Nanobody design against a Sphingomonas BLUF domain-containing protein

The site on this target spans a helix and a neighboring strand, where acidic and basic side chains lie among small nonpolar ones and exposed backbone. A binder has to cover the nonpolar surface while finding partners for the polar groups it buries. The structures and changes in binding reported here are all predicted, not measured.

Target: MELKSLTYTSWAAPGMTSEQLSAILSSARTNNPLDGISGLLIFNGVAFMQVLEGAGSAIDDLAGRLVADTRHSNMSIRDERPIDRRSFPDWAMAYLELEAGEFIGDAEVERALRRDLPDSLRNVMLGLVHNLSPH

Starting nanobody, numbered sequentially along the chain: QVQLVESGGGLVQAEGSLRLSCLVSGDIPDNYILGWYRQAPGKQREFVARILSNDDTYYADSVRGRFTISKDNSKKTLYLQMGSLQPEDTAVYYCRLLDGKSYWGQGTQVTVSS

The two are predicted to dock like this:
Amino acid sequence: MELKSLTYTSWAAPGMTSEQLSAILSSARTNNPLDGISGLLIFNGVAFMQVLEGAGSAIDDLAGRLVADTRHSNMSIRDERPIDRRSFPDWAMAYLELEAGEFIGDAEVERALRRDLPDSLRNVMLGLVHNLSPH
Amino acid sequence: QVQLVESGGGLVQAEGSLRLSCLVSGDIPDNYILGWYRQAPGKQREFVARILSNDDTYYADSVRGRFTISKDNSKKTLYLQMGSLQPEDTAVYYCRLLDGKSYWGQGTQVTVSS
Repeated sequence: MELKSLTYTSWAAPGMTSEQLSAILSSARTNNPLDGISGLLIFNGVAFMQVLEGAGSAIDDLAGRLVADTRHSNMSIRDERPIDRRSFPDWAMAYLELEAGEFIGDAEVERALRRDLPDSLRNVMLGLVHNLSPH
Repeated sequence: QVQLVESGGGLVQAEGSLRLSCLVSGDIPDNYILGWYRQAPGKQREFVARILSNDDTYYADSVRGRFTISKDNSKKTLYLQMGSLQPEDTAVYYCRLLDGKSYWGQGTQVTVSS
């Protein structure tokens, strides 16, 4: 089985509430294990960045659902590549919030990012953090 | 109710060019991904290129710089301009639409002779 990683950015729909965000995370955490998908979602109050890992067909199908999802817009694929191993193997969907230049969220996810993030993904994240203004 | 029909395949010499077309018929929502995939003899189908409804594009490394994906919204047509073709590009090329559902065309054969 060939694993793939896909990273995209998008703008959250106007008026995104914490209830809607919780529903997004709950749905991903319920459905992603069924499709063999793991990943990370970052939200800064206005924009999303998401990394998805799984079989190529599962990632393609999810990307199609995401492009049609009205809870965000202007989806842009920033990176897509075959991978030998997952960066987020233990998380159906890890979540971090970016506030004032700091990641806020699950401590285990934060430690994993500081310790083990592949350089290629780190470079994409750093570039996107600079370009995803909180305002 | 969405149908995809590829055309433009054929036999071409190495270093040659071809332009593939994919006519999309039926109702398409405002947000989607259109793409080209290919399957060489004895291999799994692989991604070639995609274009989103907002015109954002992404290419497989093996074709970056040689192939150009584009679309014409008024003609409901997806294109793949293939340049600098090599025998390794020989495959059946498939058009795909992702709009919450997945639709495939029937494919068009591209054969690159040395």

The starting design, which cannot be reliably placed on the target, is the first baseline.

When Y58Q+K101G is modeled, the complex is greatly stabilized. A defined pose appears, with Q58 in CDR2 hydrogen bonding to target S76 and the backbone of I77, and G101 in CDR3 grazing target G64. An amide suits an exposed strand, and losing the lysine may make room beside the helix, though this design does not separate the effects. Both substitutions enter the baseline.

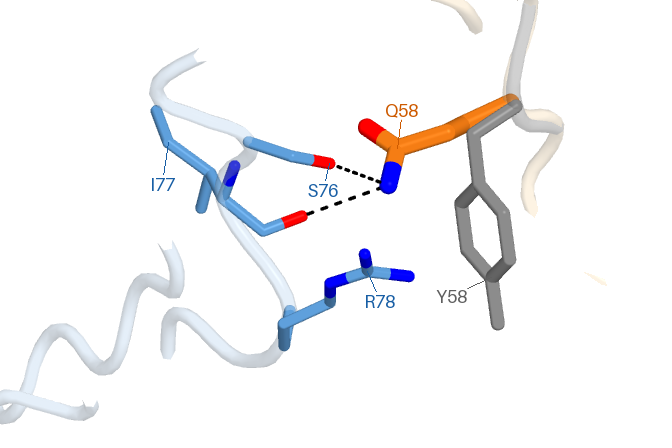
Y58Q near target S76, I77 and R78, with the old side chain gray, the new one orange and target residues blue. In every panel, a dashed line is a polar contact in that particular model; the discussion ignores those that don't recur across predictions.

Should Q58Y+G100R+S102A be made, predicted recognition deteriorates sharply. In the baseline, Q58 bonds to the target strand, the G100 backbone bonds to the backbone of target G64, and S102 rests against target D60. The variant has no dependable pose. Tyrosine may be too long and rigid to replace the glutamine, but the other substitutions could contribute.

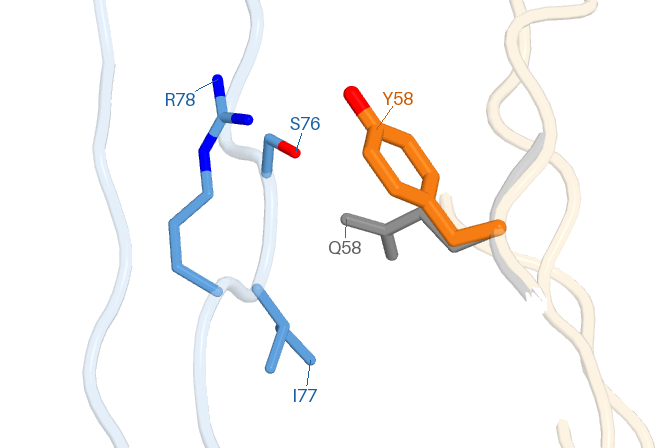
Q58Y beside target S76, I77 and R78.

What G100R alone does is reduce predicted binding. R100 keeps the backbone hydrogen bond to target G64 and adds contact with A68, so the contacts do not explain the decline. The baseline keeps its glycine.

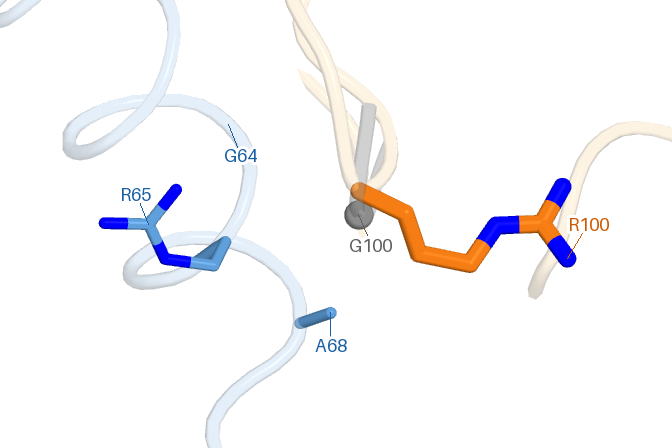
G100R with target G64, R65 and A68.

If L52Q+L98Q+G100Q is engineered in, the target is expected to find the nanobody a far looser partner. Baseline L52 in CDR2 lies against target S76, while L98 in CDR3 covers target A63, G64 and V67. The pose becomes uncertain, plausibly because polar amides are poor replacements for leucine at these contacts.

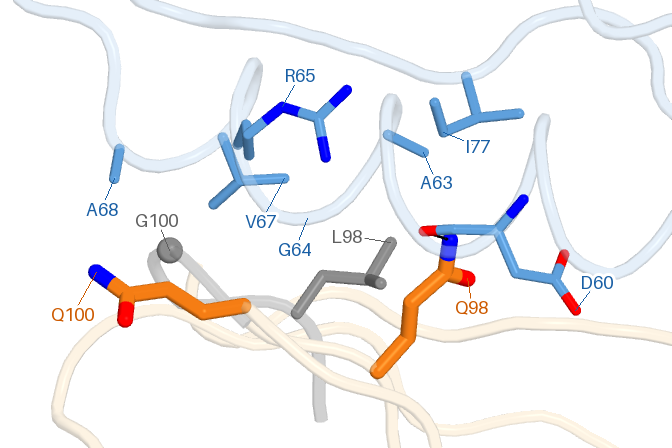
L98Q and G100Q with target A63, G64, V67 and A68.

What happens to predicted binding with Q58Y+D99Y+G101R is that it falls steeply, leaving no reliable pose. The glutamine that bonds to the target strand is gone again. Binder D99 and G101, which only brush the target helix, both become bulkier, and crowding there may add to the loss.

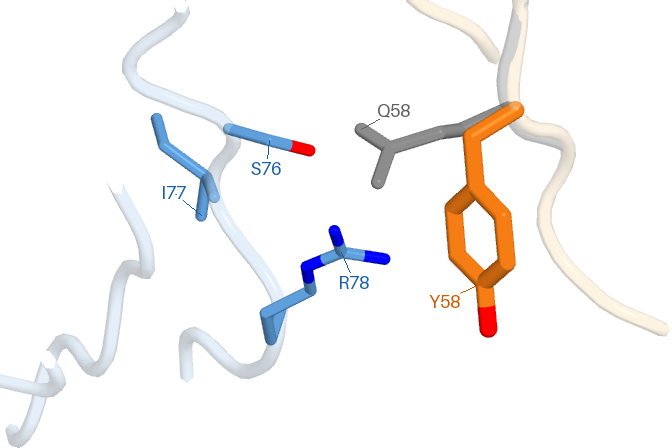
Q58Y near target S76, I77 and R78.

When R96K is modeled, the complex is stabilized. Like the arginine, this CDR3 lysine forms salt bridges with target D60 and E80, despite the like charge of target K4 nearby. It also settles against D60, and binder S102 gains a hydrogen bond to target D61, while L52 loses contact with target S76. The slimmer cation may allow a small, favorable shift. K96 joins the baseline.

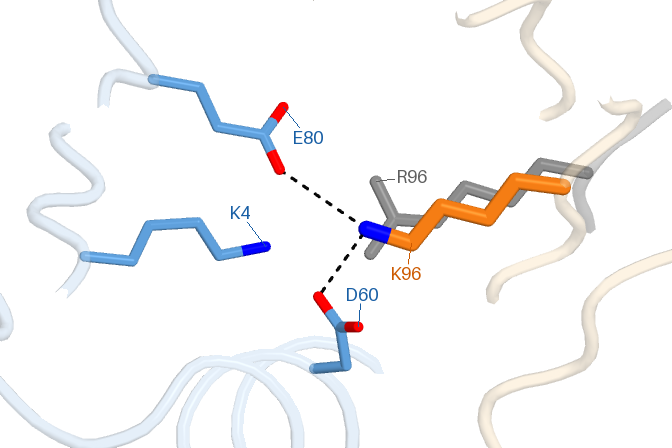
R96K among target K4, D60 and E80.

Should Q58Y+G100R be made on this baseline, predicted recognition worsens greatly and the placement becomes unreliable. G100R alone preserved the pose and its backbone bond to target G64, so suspicion falls on the loss of the glutamine's bonds to target S76 and I77.

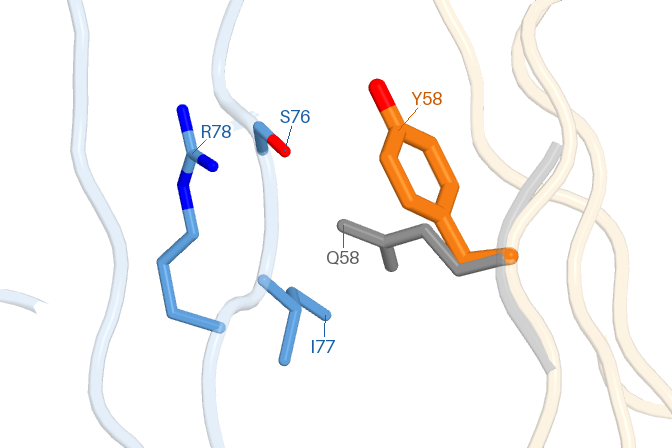
Q58Y alongside target S76, I77 and R78.

What K96H+S102H does is cut predicted binding heavily, with no trustworthy pose remaining. Histidine is shorter than lysine and mostly neutral, so it probably cannot maintain the salt bridges to target D60 and E80. A second ring replaces the small serine that touched target D60 and bonded to D61, and may not fit.

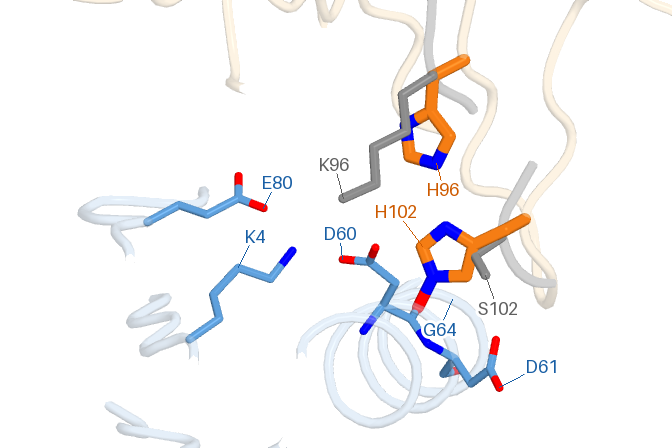
K96H and S102H with target K4, D60, D61 and E80.

If Q58E+L98F+G100E is introduced, the nanobody is predicted to be a much looser partner, without a settled pose. Glutamate lacks the amide donor that Q58 can offer the backbone of target I77. Phenylalanine may crowd the helix surface that L98 covered, and the added negative charges approach an already acidic site. Any of these could be responsible.

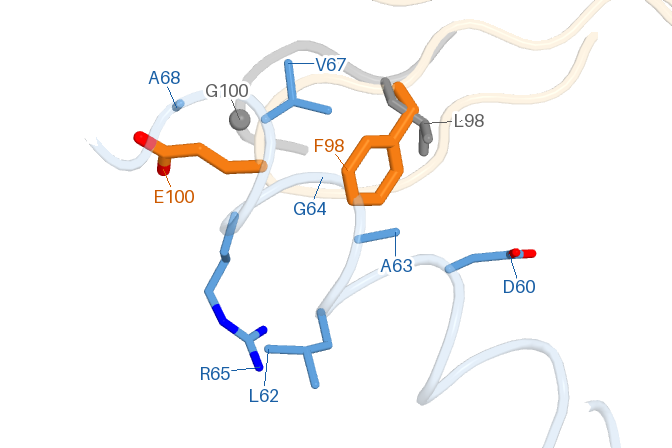
L98F and G100E with target A63, G64, V67 and A68.

What happens to predicted binding with K96R+G100R+S102A is that it goes up. R96 retains both salt bridges, and R100 the backbone bond to target G64. A102 still touches target D60 but gives up the serine's bond to D61, and binder L98 loses target A63. These contacts do not explain the gain. However, this sequence differs from the unfavorable G100R design only by S102A, which points to the alanine. It also differs from the Q58Y+G100R+S102A design only at position 58, isolating the advantage of glutamine. All three substitutions enter the baseline.

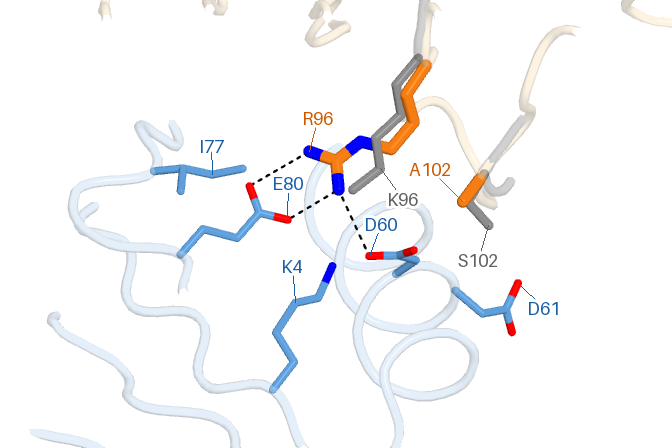
K96R and S102A with target K4, D60, D61 and E80.

When D99S is modeled, the complex is essentially unaffected. Aspartate and serine both just skim target G64, suggesting that this charge matters little. The baseline stays as it is.

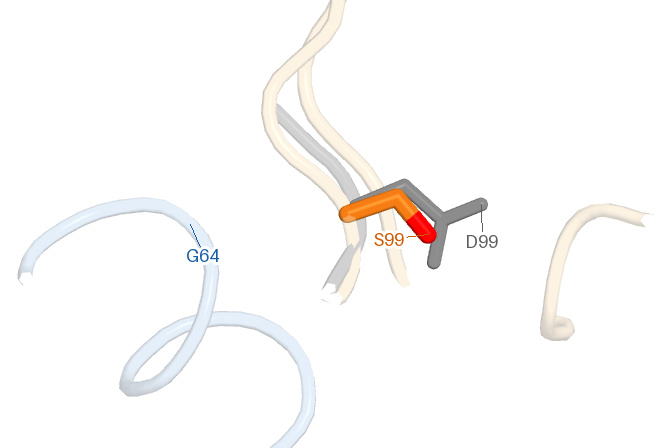
D99S next to target G64.

Should Y32V+D99S+R100Y be made, predicted recognition improves. In CDR1, V32 grazes target V67 as the tyrosine did, and S99 now brushes target V67 and A68 as well as G64. Y100 keeps the backbone bond to G64 and adds contact with target A68. A ring may suit that small nonpolar side chain, but arginine also reached it in an earlier design without benefit, and Y32V could contribute. All three are carried forward.

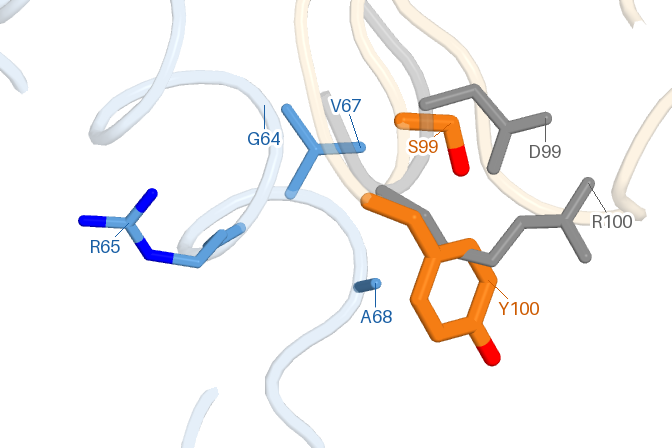
R100Y and D99S with target G64, R65, V67 and A68.

What I33W+L52W+A102R does is greatly reduce predicted binding. In the baseline, I33 in CDR1 sits against target V67 and I77, L52 against target S76, and A102 against target D60. All three grow considerably and no convincing pose remains, which suggests too little room at one or more of them.

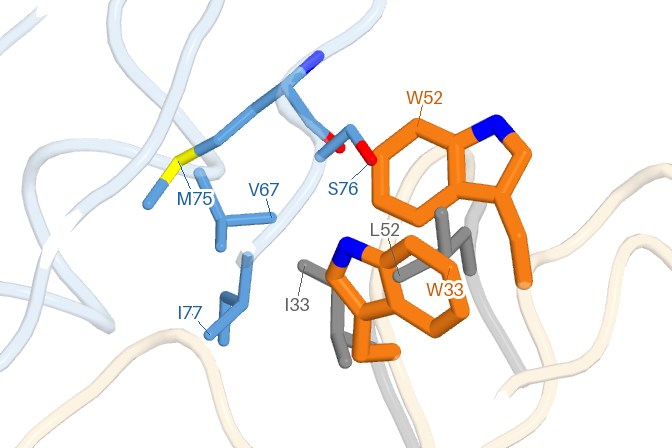
I33W and L52W with target V67, M75, S76 and I77.

If R96Y+Y100D is built in, the target is expected to find the nanobody a far weaker partner, and the pose is unresolved. Tyrosine cannot replace the arginine's salt bridges to target D60 and E80, while aspartate puts a charge where a ring met target A68. Losing the cation is a likely cause, though it is not isolated.

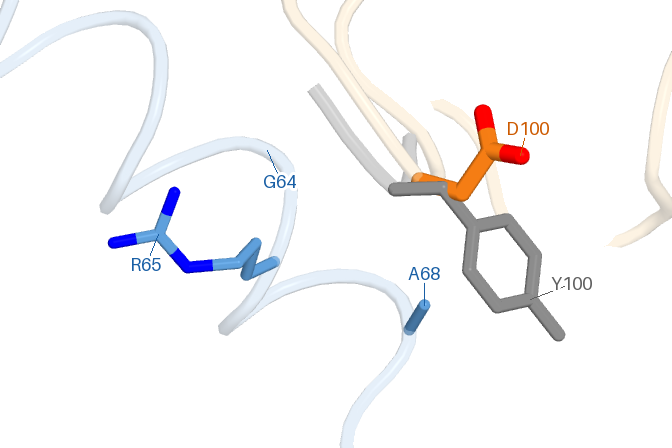
Y100D near target G64, R65 and A68.

What happens to predicted binding with L52F+G101L is that it drops sharply, with no dependable placement. Phenylalanine enlarges the residue lying against target S76. Leucine replaces a glycine that skims target D60, D61, G64 and R65, and may collide with the helix or distort CDR3. The baseline is retained.

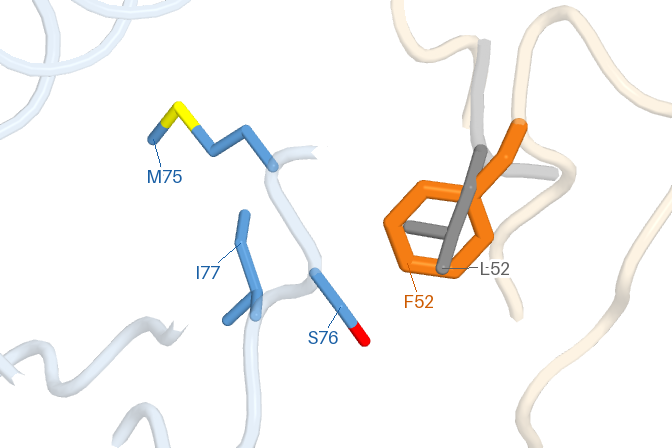
L52F beside target M75, S76 and I77.

The best design overall carries Y32V+Y58Q+D99S+G100Y+K101G+S102A. It has a confidently modeled interface and is predicted to bind far better than the start.

Final sequence: QVQLVESGGGLVQAEGSLRLSCLVSGDIPDNVILGWYRQAPGKQREFVARILSNDDTQYADSVRGRFTISKDNSKKTLYLQMGSLQPEDTAVYYCRLLSYGAYWGQGTQVTVSS

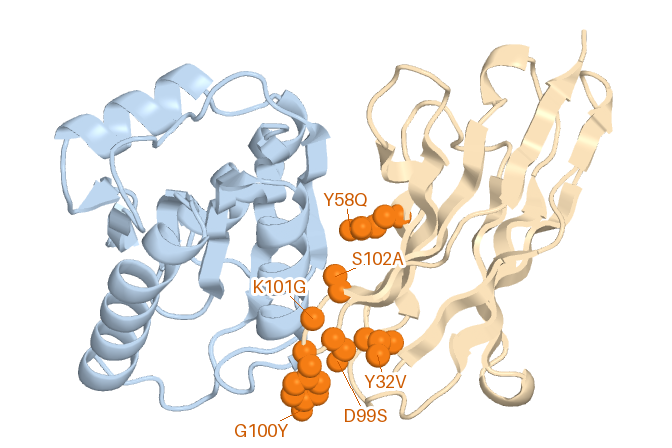
The final complex, with the target pale blue, the binder pale orange and side chains that differ from the start as orange spheres.

Along the target strand, the predictions favor glutamine at binder position 58, bonding to S76 and the I77 backbone. They favor arginine or lysine at 96, between target D60 and E80. Binder R50 also pairs with E80, while framework Y37, Q44 and W104 hydrogen bond to target E80, E2 and D60 respectively, although none of these four is varied here.

Elsewhere, the favored side chains are moderately sized and aliphatic: binder I33 against target V67 and I77, L52 against S76, and L98 over G64. Binder position 100 supplies a backbone bond to target G64, with tyrosine reaching A68 in the best design. Glycine at 101 and alanine at 102 keep CDR3 compact beside the helix, and 99 accepts either aspartate or serine.

The predictions argue against tyrosine at binder position 58. They also disfavor designs that remove the positive charge at 96, put an acid at 58 or 100, make 52 and 98 polar, or add bulk at 33, 52, 98, 101 or 102, though those warnings rest on combined substitutions.